User: The surface this antibody Fv covers is a mostly helical patch, rich in arginine and lysine, on bacterial ribosomal large subunit pseudouridine synthase B.

Target: MAERLQKVMAQAGVASRRASEKLITEGQVTVNGKRVTELGTKVEPNDKIEVNGTPVEGNEKRFISY

Starting Fv: VH: QVQLVQSGAELKKPGASVKLSCKASGYTFTKHEMSWVKQATGQGLEWIGEILPLNGLTYYNEKFKGRATLTADKSTSTAYMELRSLRSEDSAVYFCARVSDDLDFDIWGTGTTVTVSS VL: DIQMTQSPSSLSASVGDRVTITCKASDHIDSYLAWYQQKPGQAPRLLISGASSLATGVPSRFSGSGTGKDYTLTISSLQPEDFATYYCQQDGGDSATFGGGTKVEIK

The predicted pose of the binder on its target:
């Protein structure tokens, strides 16, 4: 189900909804490699979100060596 | 039914602190931001800030930053607002309000009156 | 910061009158605008979401319109229970910002 990008960012712990809106409008967020600046943007669960090149919604997974 | 029940009236002296509560019921507390709004007697509405209970992220109106602290307790579905260094202009009714999925305030608490007098 | 200029600050009208209240934003807010009703001693109540969408349980005599910077709340036929103060609110910037309010008094 699609949700507003800023809500997804807040739920993932990136920044509050309002701070996430600032990151979006300032051009610091990409969705599937494409810069997004509009606050009406919705994302699907499988979309790859990055803030300044750092992935969101995969950052909670533990990396296990070996 | 969705409800926001706020704590009772507070009488405080200048320089004191107050901590107000807002207990939520009837919805998934962690999925909606909770906003706080001030209304001084005979005045309009002024936004203080908001918190996402899921992870504790906050955002404040710059006017209240440094004096207001928003917290949430997921186990009791209760949001709190603490206001420090009280002064007479802090006398007001304080509302909590749920932020809807459409980002407006669709459910409001009953309000808590705070009176600051020397 | 986006300022909301609401007018008029108060008005008196008769039951049955058409009442119009306006809010002007200092910048474009992309219809991130809500309208609230507040009766004395009560919390605000959401009337209009997204500039024009009527909230659940709100009578159809209430309507909202506008885009960009200019927004309007209309009460098509004022009823005695509509005596209240009305606020617009934008939520598309760093802060939620309310208009100064319009007190509607019924003659």
């Amino acid at each position: 189900m699609a949700e507003r990008l800023q809500k997804v960012m807040a739920q993932a712990g990136v920044a509050s909804r309002r701070a996430s809106e600032k990151l979006i409008t300032e051009g610091q967020v990409t969705v599937n490699g494409k810069r997004v600046t509009e606050l009406g943007t919705k994302v699907e669960p499988n979309d790859k979100i990055e803030v300044n090149g750092t992935p969101v919604e995969g950052n909670e997974k533990r990396f296990i060596s070996y | 039914q969705v409800q926001l029940v706020q704590s009772g009236a507070e009488l405080k002296k200048p320089g004191a602190s107050v901590k107000l509560s807002c207990k939520a019921s009837g919805y998934t507390f962690t999925k909606h931001e909770m906003s706080w709004v001030k209304q001084a007697t005979g005045q309009g509405l002024e936004w203080i800030g908001e918190i996402l209970p899921l992870n504790g992220l906050t955002y404040y109106n710059e006017k209240f930053k440094g004096r207001a602290t928003l917290t949430a307790d997921k186990s009791t579905s209760t949001a709190y607002m603490e206001l420090r260094s009280l002064r007479s202009e802090d006398s007001a009714v304080y509302f909590c309000a749920r932020v809807s999925d459409d980002l407006d305030f669709d459910i409001w608490g009953t309000g808590t009156t705070v009176t600051v007098s020397s | 910061d986006i300022q909301m200029t609401q007018s008029p600050s108060s008005l008196s009208a008769s039951v049955g009158d058409r009442v119009t209240i306006t809010c002007k934003a200092s910048d474009h807010i992309d219809s991130y605008l809500a309208w609230y009703q507040q009766k004395p001693g009560q919390a605000p109540r959401l009337l209009i979401s997204g500039a024009s969408s009527l909230a659940t349980g709100v009578p159809s005599r209430f309507s909202g319109s506008g885009t960009g910077k200019d927004y309007t709340l209309t009460i098509s036929s004022l009823q005695p229970e509509d005596f209240a103060t009305y606020y617009c609110q934008q939520d598309g910037g760093d802060s939620a910002t309310f208009g100064g309010g319009t007190k509607v008094e019924i003659k």

Advisor: The structures are computed, as is every verdict on whether a change strengthens, weakens or maintains binding; nothing is measured. HC and LC mark the binder's heavy and light chains, each numbered sequentially, and unmarked residues are the target's. Each variant faces the incumbent, the best design so far.

User: HC Glu50 forms a salt bridge with Arg18, and HC Leu54 rests on Gln11. Quick sanity check on HC E50G with HC L54H: predicted gain, loss, or wash?

Advisor: A large loss, with no reliable pose. Glycine cannot balance the charge of Arg18, a plausible cause, though the histidine may contribute.

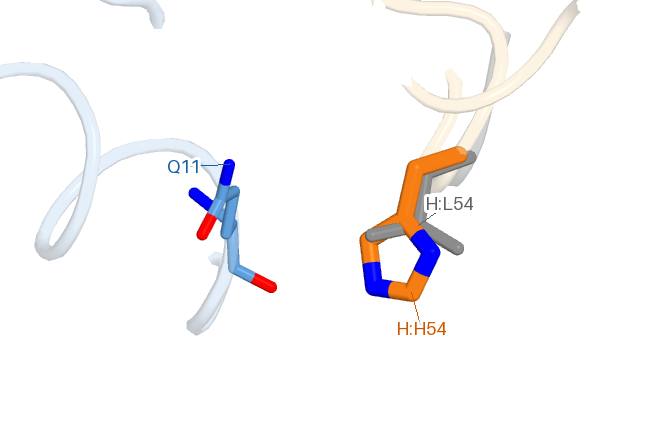
HC L54H near Gln11, overlaid on the earlier pose, with old side chains gray, new ones orange and target residues blue. Dashes in these pictures mark polar contacts in a single prediction; the description keeps to bonds found in a majority of the models.

User: HC Tyr59 lies against Ser16, Arg18 and Ala19, while LC Asp94 pairs with Lys22. Classify HC Y59S with LC D94N as likely affinity-enhancing, affinity-reducing, or neutral.

Advisor: Neutral, as modelled. The serine only brushes Ser16, and the asparagine gives up the salt bridge, suggesting that neither the ring nor that charge pair is essential.

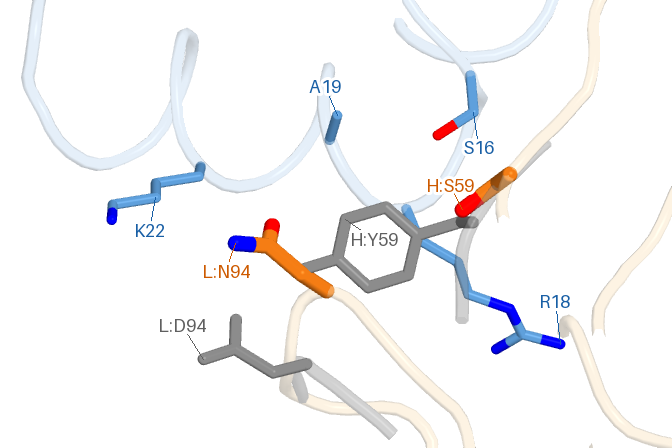
HC Y59S and LC D94N with Ser16, Arg18, Ala19 and Lys22.

User: LC Asp91 and LC Ala96 both graze Arg18. Does LC D91H with LC A96L improve or worsen predicted binding?

Advisor: Neither. The histidine skims Arg18 and Glu21. The leucine settles against Arg18 as HC Trp47 loses that contact, so one packing partner may simply replace another.

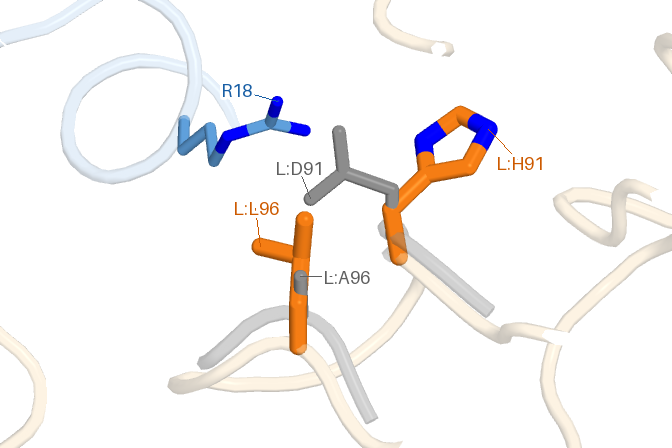
LC D91H and LC A96L beside Arg18, with the old binder overlaid on the new pose.

User: HC Glu33 leans on Arg17, and LC Gly92 has no stable contact. Before I order HC E33R with LC G92Y, is binding expected to suffer?

Advisor: Yes, badly, and the pose is uncertain. An arginine facing Arg17 should be repelled, and tyrosine may crowd the light-chain loop.

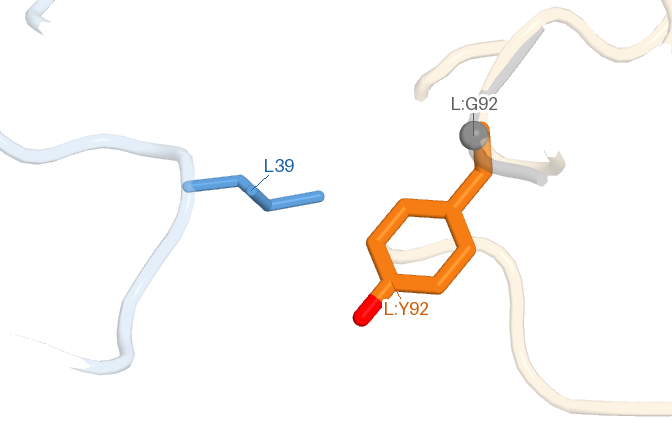
LC G92Y near Leu39, overlaid on the earlier pose.

User: LC Asp91 and LC Ser95 only skim Arg18. With LC D91L and LC S95V, is the variant predicted to bind more tightly than the incumbent?

Advisor: No, less tightly, with no dependable pose. Hydrophobic side chains may suit this charged spot poorly. The earlier histidine variant tolerates losing the acid, so charge alone is an incomplete explanation.

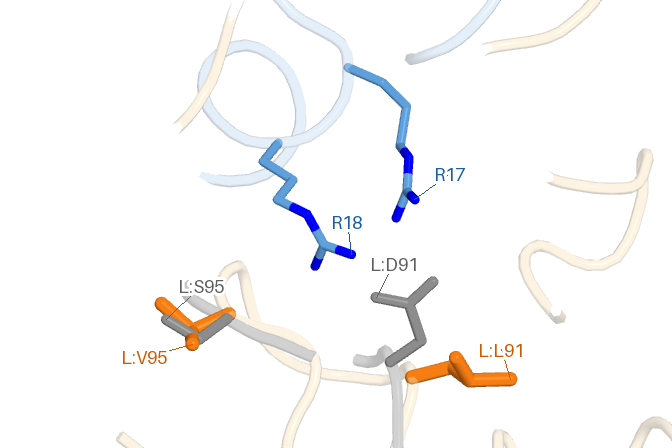
LC D91L and LC S95V near Arg17 and Arg18, overlaid on the earlier pose.

User: LC Gly93 sits at the edge of Arg18 and Glu21, and LC Ser95 brushes Arg18. LC G93Q with LC S95G: computed gain, loss, or wash?

Advisor: A wash. The glutamine reaches Glu21 and Lys22 and hydrogen-bonds to Thr25, while the glycine still grazes Arg18. Extra contacts at this rim apparently add little.

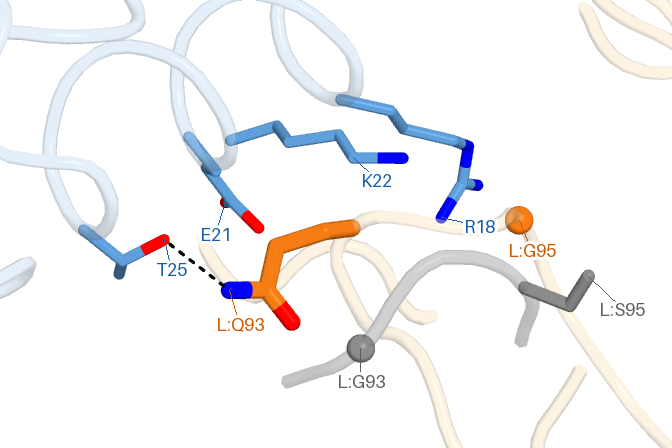
LC G93Q and LC S95G with Arg18, Glu21, Lys22 and Thr25.

User: HC Gly26 and HC Lys31 make no lasting contact, and HC Leu103 rests against Arg17. How would you classify HC G26K, HC K31Y and HC L103E together?

Advisor: Strongly affinity-enhancing in the prediction, so this becomes the incumbent. HC Glu103 forms a salt bridge with Arg17, hydrogen-bonds to Gln6 and contacts Arg4, despite lying near the like-charged Glu21. HC Tyr31 lies against Lys7, with a backbone hydrogen bond there and another bond to Glu3. HC Lys26 stays unengaged, and HC Asp101 loses its bridge to Lys7. The glutamate and tyrosine probably help most, though neither is isolated.

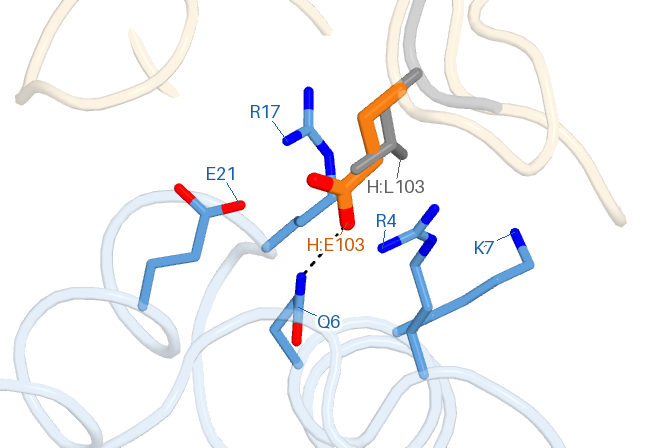
HC L103E with Arg4, Gln6, Lys7, Arg17 and Glu21.

User: HC Tyr31 now engages Glu3 and Lys7, while HC Thr58 grazes Ser16. Does HC Y31L with HC T58S improve or worsen modelled binding?

Advisor: It worsens it. The serine behaves like the threonine, but the leucine only skims Lys7 and Gln11. Losing the tyrosine's packing and hydrogen bonds is the likelier cause, even though HC Asp101 regains Lys7.

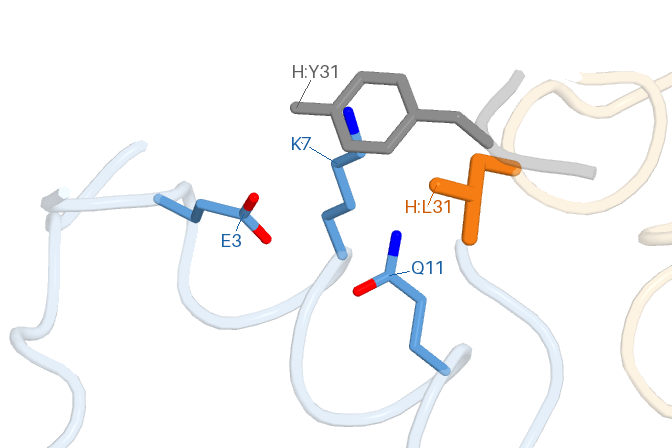
HC Y31L with Glu3, Lys7 and Gln11.

User: HC Glu33 now forms a salt bridge with Arg17, and HC Leu57 covers Ala10, Gly13, Ala15 and Ser16. Before ordering HC E33T with HC L57I, should I expect harm?

Advisor: Yes, predicted binding drops sharply. The threonine hardly reaches Arg17, while the isoleucine keeps its neighbors except Ala10. The missing salt bridge is the stronger suspect.

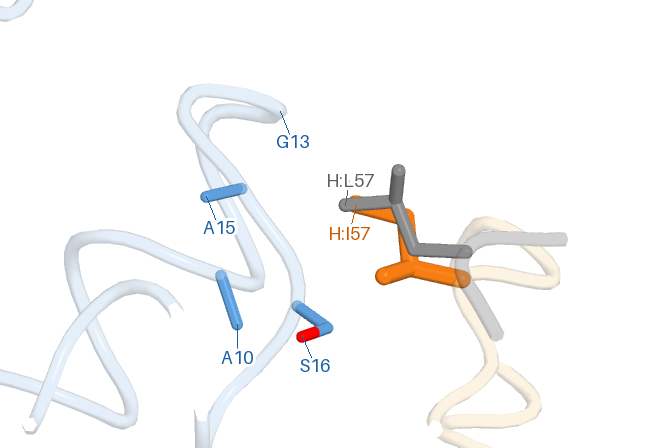
HC L57I with Ala10, Gly13, Ala15 and Ser16.

User: HC Asn55 hydrogen-bonds to the Ala10 backbone, and HC Glu103 engages Arg4, Gln6 and Arg17. Does HC N55D with HC E103L bind more tightly in the model?

Advisor: No, far less tightly, and no trustworthy pose emerges. Leucine cannot pair with Arg17, and aspartate lacks the amide that could donate a hydrogen bond to a backbone carbonyl. Either could matter.

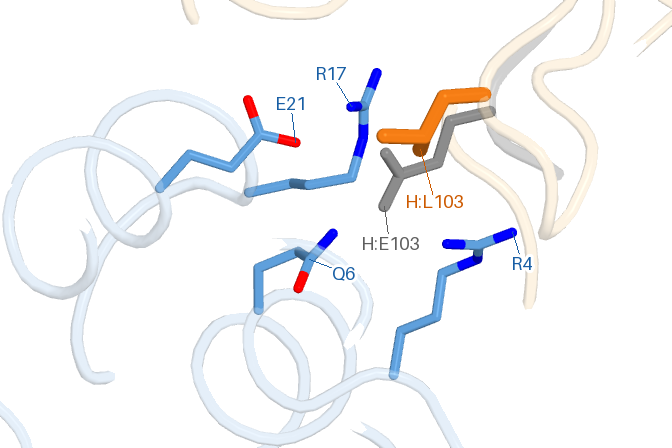
HC E103L near Arg4, Gln6, Arg17 and Glu21, overlaid on the earlier pose.

User: HC Leu54 touches Gln11, and LC Tyr32 lies against Leu39 and hydrogen-bonds to its backbone. HC L54Q with LC Y32F: predicted gain, loss, or wash?

Advisor: A large loss, without a convincing pose. Phenylalanine lacks the hydroxyl, which may be an important anchor, but the glutamine could share the blame.

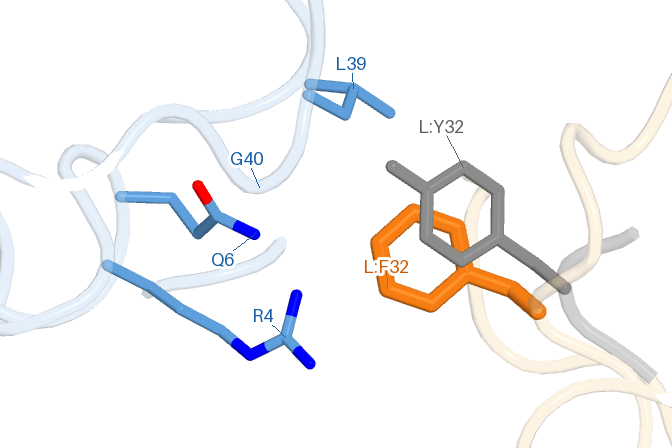
LC Y32F near Arg4, Gln6, Leu39 and Gly40, overlaid on the earlier pose.

User: HC Glu33 pairs with Arg17, and HC Glu50 with both Arg17 and Arg18. Classify the expected effect of HC E33Q with HC E50G.

Advisor: Strongly affinity-reducing, with the pose unresolved. Removing both acids probably leaves the adjacent arginines short of countercharge.

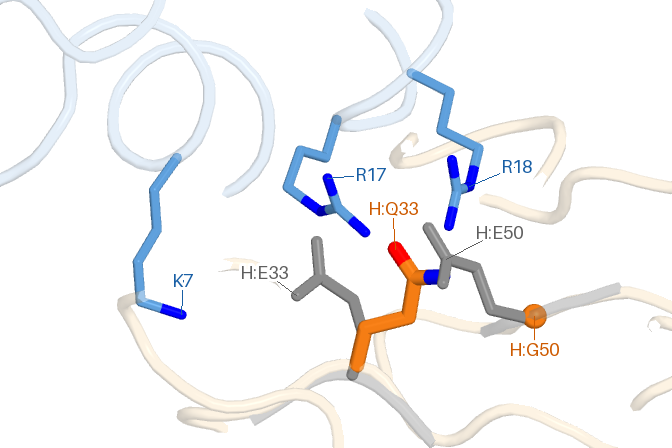
HC E50G and HC E33Q near Lys7, Arg17 and Arg18, overlaid on the earlier pose.

User: HC Tyr59 covers Ser16, Arg18 and Ala19 and hydrogen-bonds to Lys22. LC Asp91 now bridges Arg17 and Arg18. Does HC Y59S with LC D91E improve or worsen predicted binding?

Advisor: It improves it, and both changes carry forward. The serine hydrogen-bonds to Ser16, while the glutamate keeps its bridges and adds a backbone hydrogen bond with Arg18. HC Asp101 recovers Lys7, and LC Asp94 releases Lys22. The earlier variant containing HC Y59S is neutral, so the glutamate's longer reach may be responsible, although the background differs.

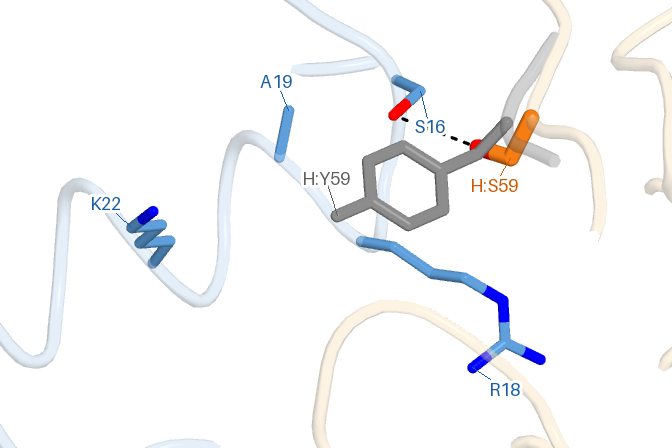
HC Y59S with Ser16, Arg18, Ala19 and Lys22.

User: HC Leu54 rests on Gln11, and HC Asp102 pairs with Arg4. Before HC L54I with HC D102E goes on the order sheet, does it hurt predicted binding?

Advisor: No, it's essentially neutral, and the incumbent stays. The isoleucine loses Gln11, while the glutamate keeps Arg4. Hydrophobic contact with Gln11 seems dispensable, and either acid appears to suit Arg4.

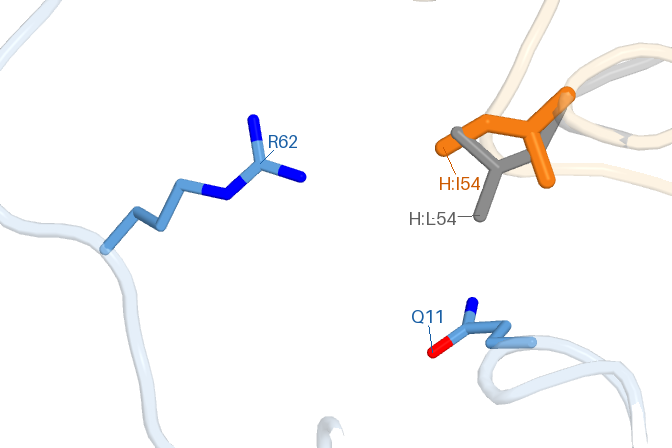
HC L54I with Gln11 and Arg62.

User: HC Thr28 has no persistent contact, and LC Gly93 skims Arg18 and Glu21. Is HC T28Y with LC G93D expected to bind more tightly?

Advisor: No, far less tightly. Neither new side chain gains a firm contact, HC Glu103 slips off Arg4, and LC Glu91 loses its backbone bond with Arg18. Repulsion between the aspartate and Glu21 is possible, but the contacts don't explain so large a drop.

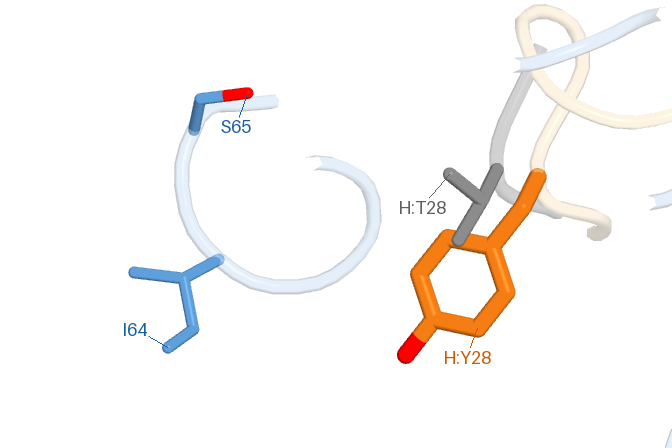
HC T28Y with Ile64 and Ser65.

User: HC Glu50 bridges Arg17 and Arg18, and HC Leu54 lies on Gln11. HC E50D with HC L54T: computed gain, loss, or wash?

Advisor: A gain, making this the incumbent. The shorter acid keeps both arginines, and the threonine hydrogen-bonds to Gln11. HC Thr30 and HC Tyr31 gain backbone hydrogen bonds with Gln11 and Lys7, respectively. Smaller side chains may let the helix sit closer, though the credit cannot be divided.

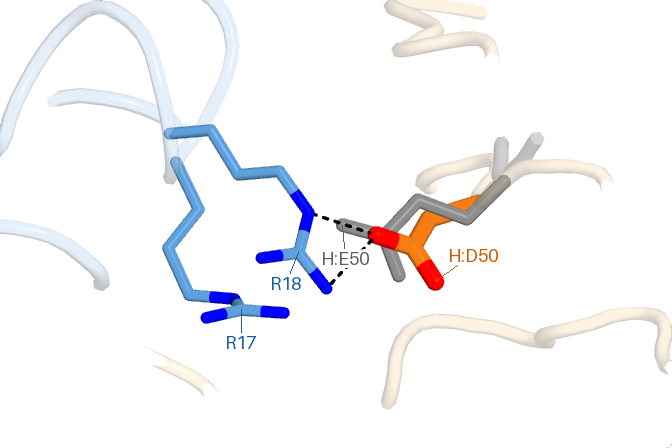
HC E50D with Arg17 and Arg18.

User: LC Gly92 brushes Arg18 and Glu21, and LC Asp94 grazes Arg18. How do the predictions classify LC G92S with LC D94P?

Advisor: Affinity-reducing. The serine has no stable contact, and the proline remains marginal. LC Glu91 and LC Gly93 lose backbone bonds with Arg18 and Glu21, and LC Tyr32 loses its bond to Arg4. Replacing glycine and adding proline both restrict a backbone, perhaps distorting this loop.

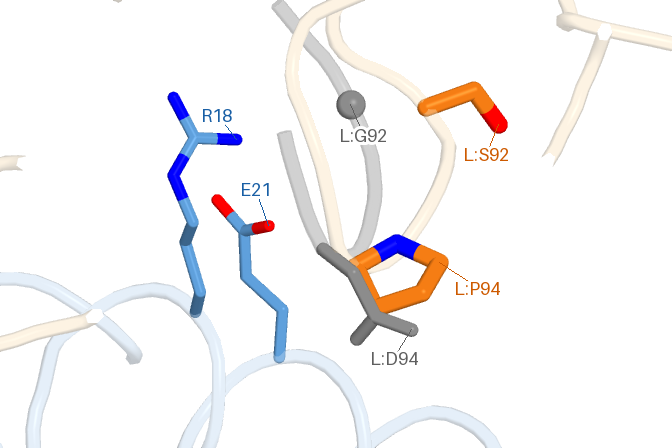
LC D94P and LC G92S with Arg18 and Glu21.

User: HC Leu52 covers Ala10 and Gln11, and HC Glu103 engages Arg4, Gln6 and Arg17. Does HC L52F with HC E103L improve or worsen predicted binding?

Advisor: It worsens it greatly. The phenylalanine keeps the same neighbors, and the leucine lies against Arg17 and Arg18 without the salt bridge or the Gln6 bond. HC Asp50 also loses Arg17, and the hydrogen bonds to Gln11 disappear. Both variants containing HC E103L fall steeply, implicating the lost acid, though the bulkier ring may contribute.

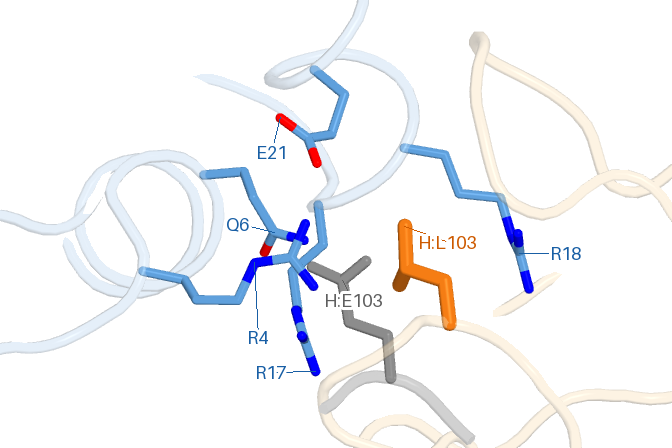
HC E103L with Arg4, Gln6, Arg17, Arg18 and Glu21.

User: Which design comes out best, and what does this target want?

Advisor: The best carries HC G26K, K31Y, E50D, L54T, Y59S and L103E, plus LC D91E. Its interface is confidently modelled, and it is predicted to bind far better than the start.

Final Fv: VH: QVQLVQSGAELKKPGASVKLSCKASKYTFTYHEMSWVKQATGQGLEWIGDILPTNGLTSYNEKFKGRATLTADKSTSTAYMELRSLRSEDSAVYFCARVSDDEDFDIWGTGTTVTVSS VL: DIQMTQSPSSLSASVGDRVTITCKASDHIDSYLAWYQQKPGQAPRLLISGASSLATGVPSRFSGSGTGKDYTLTISSLQPEDFATYYCQQEGGDSATFGGGTKVEIK

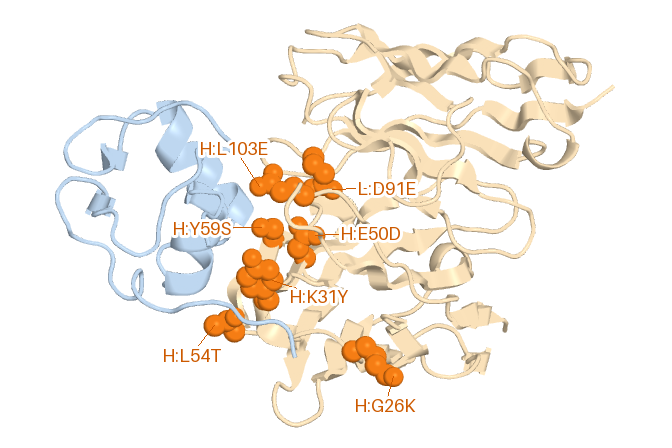
The final complex, with the target pale blue, the binder pale orange and side chains differing from the start as orange spheres.

Above all, the predictions favor acids around Arg17 and Arg18: glutamate at HC 33, HC 103 and LC 91, and aspartate at HC 50. HC Asp101 and an acid at HC 102 extend that pairing to Lys7 and Arg4.

Around this core, they favor tyrosine at HC 31 against Lys7 and at LC 32 beside Leu39 and Gly40. Small hydroxyl side chains at HC 54 and HC 59 suit Gln11 and Ser16, HC Asn55 bonds to the Ala10 backbone, and leucines at HC 52 and HC 57 cover the stretch from Ala10 to Ser16.

They disfavor removing or reversing the central heavy-chain acids and, more tentatively, stiffening the loop around LC Gly92 or placing an acid near Glu21 at LC 93. Rim contacts with Lys22 and Thr25 show no clear benefit. Since the changes always come in groups, each single-position preference remains an inference.